Target sequence: MSYDMTENTQDKLIILYLLTKMQSPLTLSQLTIAILEQEYCDYFTLQQNLTELNKASLIIKNMHNNISNYTVTPSGAQIANAHFQLLPPDILAELNQFVLDTSKEAKNILDITATYCKNNEKEHEYIVYCKITENDSILFELNLNVSTNNVANSICNNFKKNTNEIYSEILHLLTKG

Starting minibinder sequence: MEELLAEALKEFPGPSRRLIRAIRRSLEIIASGNFEKPRRRRNRFREAGHSEERIREADRALGN

Co-folded model of the target and the binder:
Amino acid sequence: MSYDMTENTQDKLIILYLLTKMQSPLTLSQLTIAILEQEYCDYFTLQQNLTELNKASLIIKNMHNNISNYTVTPSGAQIANAHFQLLPPDILAELNQFVLDTSKEAKNILDITATYCKNNEKEHEYIVYCKITENDSILFELNLNVSTNNVANSICNNFKKNTNEIYSEILHLLTKG
Amino acid sequence: MEELLAEALKEFPGPSRRLIRAIRRSLEIIASGNFEKPRRRRNRFREAGHSEERIREADRALGN
Repeated sequence: MSYDMTENTQDKLIILYLLTKMQSPLTLSQLTIAILEQEYCDYFTLQQNLTELNKASLIIKNMHNNISNYTVTPSGAQIANAHFQLLPPDILAELNQFVLDTSKEAKNILDITATYCKNNEKEHEYIVYCKITENDSILFELNLNVSTNNVANSICNNFKKNTNEIYSEILHLLTKG
Repeated sequence: MEELLAEALKEFPGPSRRLIRAIRRSLEIIASGNFEKPRRRRNRFREAGHSEERIREADRALGN
């Protein structure tokens, strides 16, 4: 019978390879989605592997605003680079695609929504809802009451068209002394 | 199941629906007692031509 890689070794290599290929830290949420959606291992096994990799100083867990982020250490990257070819080719392809997709999202992919609704119980009241979400975090959210459909619609269109400029100007005004 | 999911989600402030769905699915697989499903595609490695020696080196490097 052929020797098979131990269950935990493949699971740990997947984590190390993923973190090694990312150019930025991954949140615990991003990492969990990457592993669980493809069912590489179950939730409890993932938690155990993260603890063991951290205890072995192959990854670092950092906390920022109660959000956990993970990076690989030089030792962890060395192991990933030395052994990644042991991973099944279809798994490697999936991991590389995740890195590509996540890197695009992390760099400049924002979820921008702008909608409005009429308050049928009050004449001349439209409520505009504008939101900028980066990954799972709200960067900016704005609710406005306006009196006409035309103004509400114009706000939604202009928000979508000029999102970064609007956000930057508001932030500048609120932070200037 | 909901208590177990709620406990798991304590690690995730403001979890997305996508994340909740992934964790719930994983917990349902565990509760079903099907230990083989989370191990999909593990151990299909002889098709890639890797020697046992290389595989054992990886096991040792990761403390297994």

The target is a DUF4364 domain-containing protein from an unclassified Candidatus Epulonipiscium, and the site is mostly helical. The 64-residue binder lays its first two helices against a surface that includes target Thr32, Ile33, Tyr43 and Phe44. Its third helix faces acidic target residues, and its fourth reaches target Thr9, Leu13 and Ile79. Nothing here is measured in a laboratory: the structures are computed, and so is the verdict on each change. Every round makes substitutions in the incumbent, the best binder so far.

Round 1 makes Leu4→Phe and Ser26→Ile. Leu4, in helix 1, rests on target Phe44, while Ser26, in helix 2, touches target Leu36 and hydrogen-bonds to the backbone of target Tyr43. The variant ranks far worse and is dropped. It cannot be placed reliably on the target, so any explanation is tentative, but isoleucine has no hydroxyl for that bond and either larger side chain might crowd the interface.

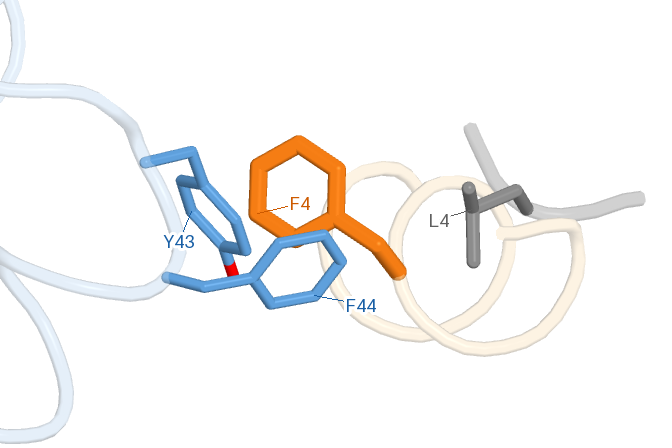
Leu4→Phe overlaid on the earlier pose near target Tyr43 and Phe44, with the old side chain gray, the new one orange and target residues blue. Each close-up shows one of several predicted models, with close polar atoms joined by dashes; the text goes by what most predictions agree on, which may be fewer bonds.

Round 2 pairs Ala22→Leu in helix 2 with Arg39→Gln in helix 3. The alanine grazes target Leu36 and Glu37, and the arginine grazes target Glu7. The pair is predicted to be neutral, and the incumbent stays. Leu22 settles against target Ile33, Leu36 and Glu37, and Gln39 makes no lasting contact. Binder Arg18 and Ile23 each lose some packing, which may cancel the gain.

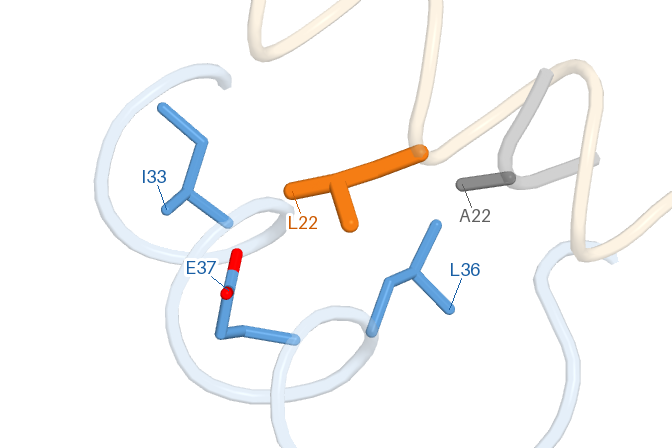
Ala22→Leu with target Ile33, Leu36 and Glu37.

Round 3 tries Arg40→Ser in helix 3 and Arg56→Pro in helix 4. Arg40 brushes target Gln38 and Glu39, while Arg56 has no regular partner. The ranking hardly moves, and neither is kept. Ser40 is out of contact and Pro56 meets target Tyr3, but binder Arg41 loses its salt bridges to target Asp90 and Glu94, perhaps an even trade.

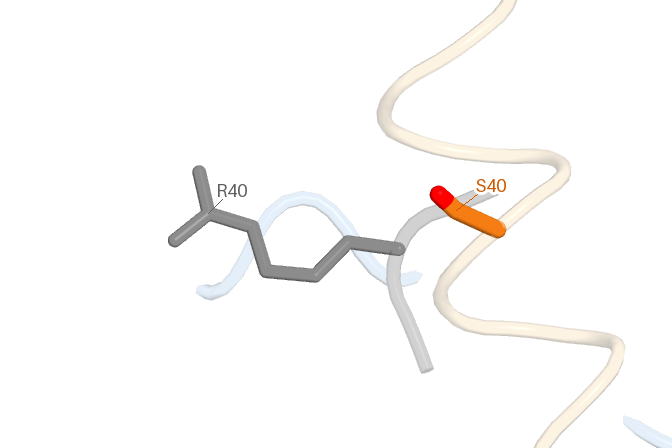
Arg40→Ser, with the old binder overlaid on the new pose and no target residue near enough to draw.

Round 4 brings Phe12→Leu and Leu62→Met. Phe12, in a loop, nestles among target Leu28, Ser29, Thr32 and Tyr43. Leu62, in helix 4, lies against target Thr9, Lys12, Leu13 and Ile79. This design is predicted to bind much more weakly and is discarded. Met62 remains packed, exchanging target Thr9 for Leu16, whereas Leu12 only skims target Ser29. Losing the broad aromatic ring is the likelier cause, though it is not tested alone.

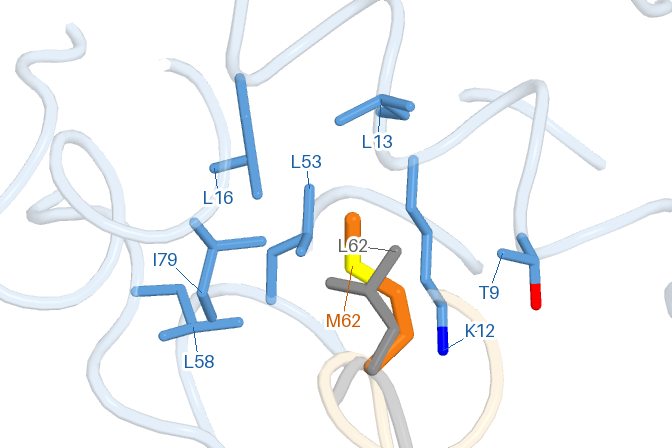
Leu62→Met among target residues including Thr9, Lys12, Leu13, Leu16 and Ile79.

Round 5 combines Ala8→Ile, where the helix 1 alanine touches target Tyr43, with Ser26→Thr, at the serine bonded to that tyrosine's backbone. The result ranks about level with the incumbent, which remains. Ile8 also reaches target Phe44, though binder Ile23 loses its packing. Thr26 preserves the hydrogen bond. Since threonine branches like isoleucine but retains a hydroxyl, the contrast with round 1 suggests that the hydroxyl matters.

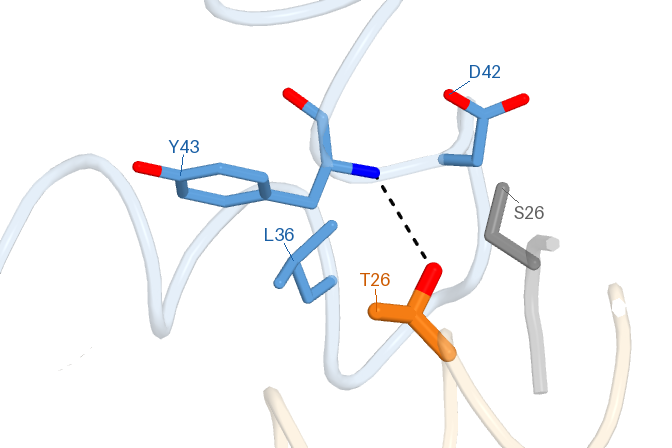
Ser26→Thr with target Leu36, Asp42 and Tyr43.

Round 6 alters helix 2 with Arg18→Leu and Ala22→Gln. Arg18 lies along target Ile33 and forms a salt bridge with target Glu37, which Ala22 just reaches. The variant is expected to be a far weaker binder and is set aside. No dependable pose emerges. Removing the charge pair is a plausible cause, especially as position 22 tolerates leucine, but the glutamine could also be responsible.

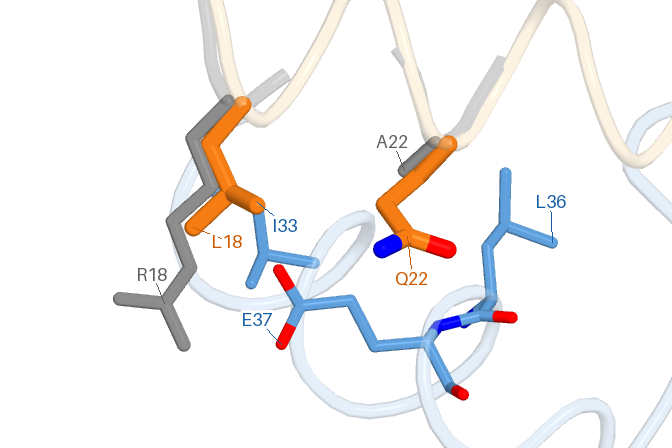
Arg18→Leu and Ala22→Gln overlaid on the earlier pose, beside target Ile33, Leu36 and Glu37.

Round 7 makes Arg40→Ala, at the arginine brushing target Gln38 and Glu39, and Ala58→Phe, where helix 4 meets target His83. The predicted effect is neutral, so neither carries forward. Ala40 has no steady partner, while Phe58 spreads across target Thr9, Leu13, Ile79, His83 and Leu86. Binder Leu62 loses target Ile79, so the ring may partly be taking over a neighbor's job.

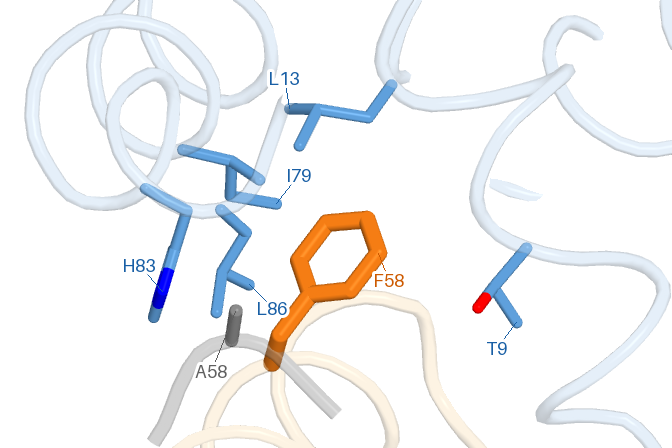
Ala58→Phe with target Thr9, Leu13, Ile79, His83 and Leu86.

Round 8 puts Arg56→Tyr and Glu57→Tyr into helix 4. Arg56 is free of the target, and Glu57 lightly touches target His83. The variant ranks about the same and is not adopted. Tyr56 finds no partner and Tyr57 keeps only the glancing contact, probably because both lie at the margin of the interface.

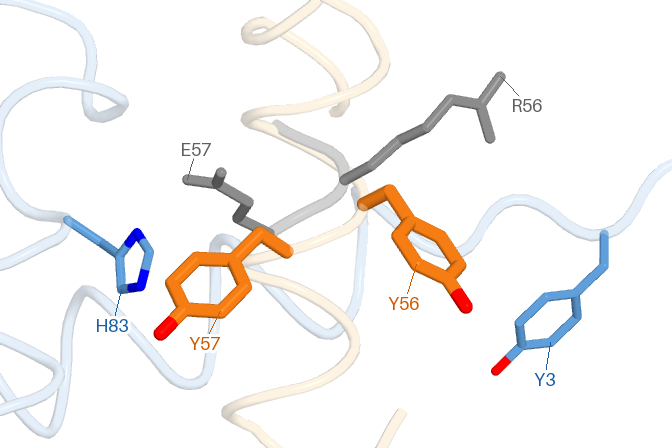
Arg56→Tyr and Glu57→Tyr with target Tyr3 and His83.

Round 9 tests Phe12→Tyr, at the ring held by target Leu28, Ser29, Thr32 and Tyr43, and Arg44→Gln, at a helix 3 residue with no stable contact. The pair is predicted to be beneficial, and both enter the incumbent. Tyr12 keeps the packing and adds hydrogen bonds to target Thr32 and Gln47, so its hydroxyl seems to suit this partly polar patch. Credit may be shared, since Gln44 grazes target Gln10 and binder Lys37 gains salt bridges to target Glu7 and Asp11.

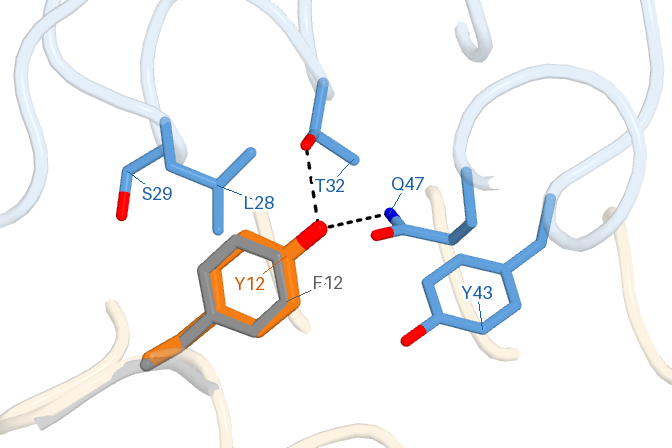
Phe12→Tyr with target Leu28, Ser29, Thr32, Tyr43 and Gln47.

Round 10 makes Leu19→Phe in helix 2 and Ala61→Val in helix 4. Leu19 sits on target Ser29, Thr32 and Ile33, and Ala61 on target Ile79. Predicted binding is much weaker, and the incumbent stands. Both new residues keep the same partners, but binder Tyr12 loses its packing and hydrogen bond with target Thr32. The bulkier Phe19 may push it off their shared surface, although Val61 could contribute too.

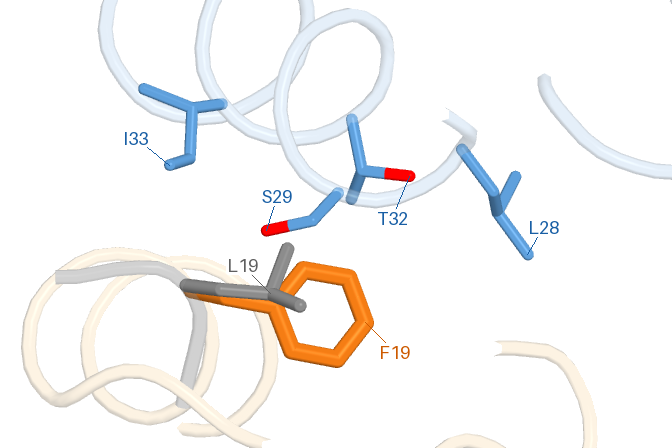
Leu19→Phe with target Leu28, Ser29, Thr32 and Ile33, the old binder overlaid on the new pose.

Round 11 introduces Tyr12→Gln and Asn64→Tyr. Tyr12 provides ring packing and bonds to target Thr32 and Gln47, while the terminal Asn64 hydrogen-bonds to target Met5, Asn8, Thr9 and Lys12. This variant ranks far worse and is rejected. Gln12 retains only target Leu28 and makes a backbone bond to target Asn164, while Tyr64 still bonds to target Asn8 and Lys12. New contacts near the target's C-terminus suggest that the binder shifts without a ring at position 12.

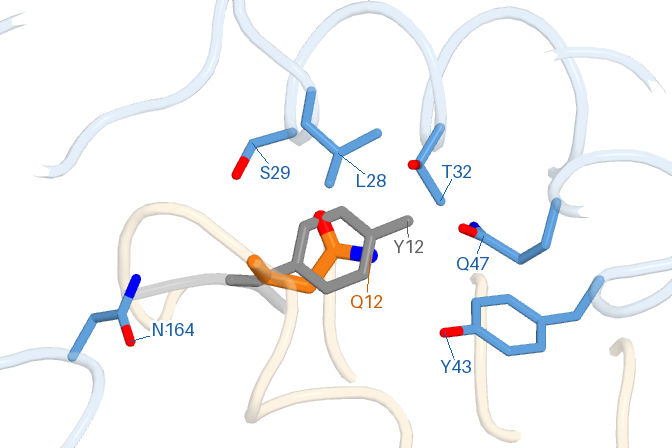
Tyr12→Gln with target Leu28, Ser29, Thr32, Tyr43, Gln47 and Asn164, the old binder overlaid on the new pose.

Round 12 changes helix 3 through Pro38→Ile and Arg42→Phe. Pro38 is in faint contact with target Glu39, as is Arg42 with target Glu7 and Gln10. The design is predicted to bind more tightly and becomes the incumbent. Ile38 fits against target Glu39, Cys41 and Asp42, and Phe42 leans on target Glu7. Binder Lys37 gives up its salt bridges and, with binder Ile29, meets target Glu39. Fuller coverage of this target loop may explain the gain.

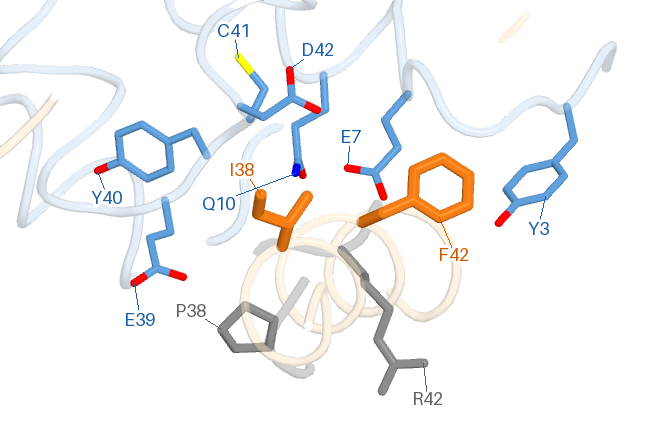
Pro38→Ile and Arg42→Phe near target Glu7, Glu39, Cys41 and Asp42, the old binder overlaid on the new pose.

Round 13 tries Ile38→Asn, at the residue covering target Glu39, Cys41 and Asp42, and Ala58→His, next to target His83. The pair is predicted to be strongly deleterious and is not kept. Asn38 scarcely reaches target Glu39, and binder Arg41 loses its bonds to target Gln38. His58 contacts target Thr9, Leu13, His83 and Leu86. Because phenylalanine is tolerated there, suspicion falls on the lost isoleucine, though burying a polar histidine may also cost something.

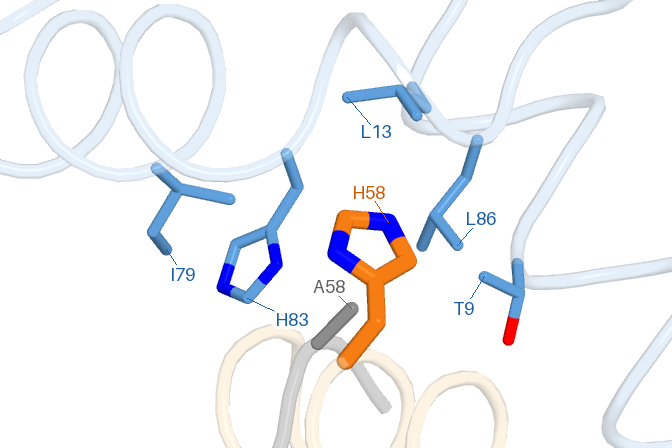
Ala58→His with target Thr9, Leu13, Ile79, His83 and Leu86.

Round 14 makes Phe42→Arg and His50→Tyr. Phe42 rests on target Glu7, and His50, in the loop before helix 4, touches target Leu86 and hydrogen-bonds to its backbone. The variant ranks worse, leaving the incumbent in place. Arg42 forms salt bridges with target Glu7 and Asp11, but Tyr50 bonds to the backbone of target Gln85 instead, and binder Phe45 loses target Thr9. The larger ring may disturb the local fit.

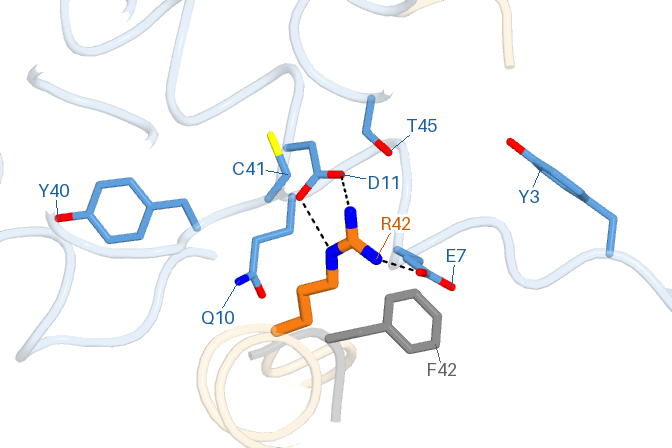
Phe42→Arg among target residues including Tyr3, Glu7, Gln10 and Asp11.

Round 15 couples Phe42→Arg with His50→Asn, again replacing the residues on target Glu7 and Leu86. This design is expected to be a stronger binder and takes over as incumbent. Asn50 keeps both contacts with target Leu86. Arg42 packs against target Tyr3 and Glu7, bonds to the backbone of target Asp4 and Glu7, and pairs with target Asp11, while binder Arg46 gains a salt bridge to target Glu7. Only position 50 differs from the round 14 variant, so asparagine is favored over tyrosine, perhaps for its compactness. The gain over the previous incumbent cannot be assigned to either substitution alone.

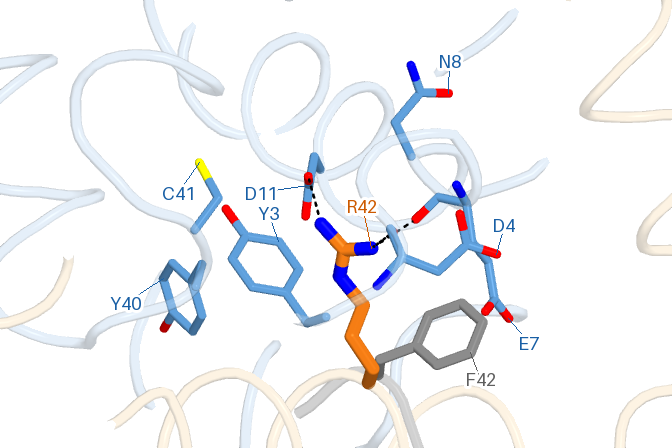
Phe42→Arg among target residues including Tyr3, Asp4, Glu7 and Asp11.

The round 15 design is the best overall, ranking far better than the start with a confidently predicted interface. It carries Phe12→Tyr, Pro38→Ile, Arg44→Gln and His50→Asn, with position 42 back at its original arginine.

Final sequence: MEELLAEALKEYPGPSRRLIRAIRRSLEIIASGNFEKIRRRRNQFREAGNSEERIREADRALGN

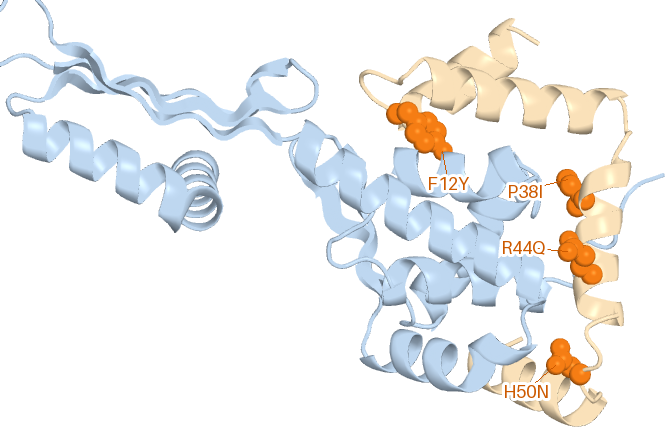
The whole final complex, with the target pale blue, the binder pale orange and side chains that differ from the start as orange spheres.

For this target, the predictions favor an aromatic ring at binder position 12, preferably tyrosine, a hydrophobic residue such as isoleucine at 38, and a compact hydrogen-bonding residue at 50. They support keeping a small hydroxyl side chain at 26, leucines at 19 and 62, and arginines at 18, 25, 41, 42 and 46 opposite the target's acidic residues. Because substitutions come in pairs and some of these positions are never varied, these preferences are largely inferences. Extra bulk at 8, 22 and 56 to 58 brings no evident benefit. The changes to avoid appear to be removing the ring at 12, the charge at 18 or the hydroxyl at 26, making 38 polar, and placing a larger ring at 19 or 50.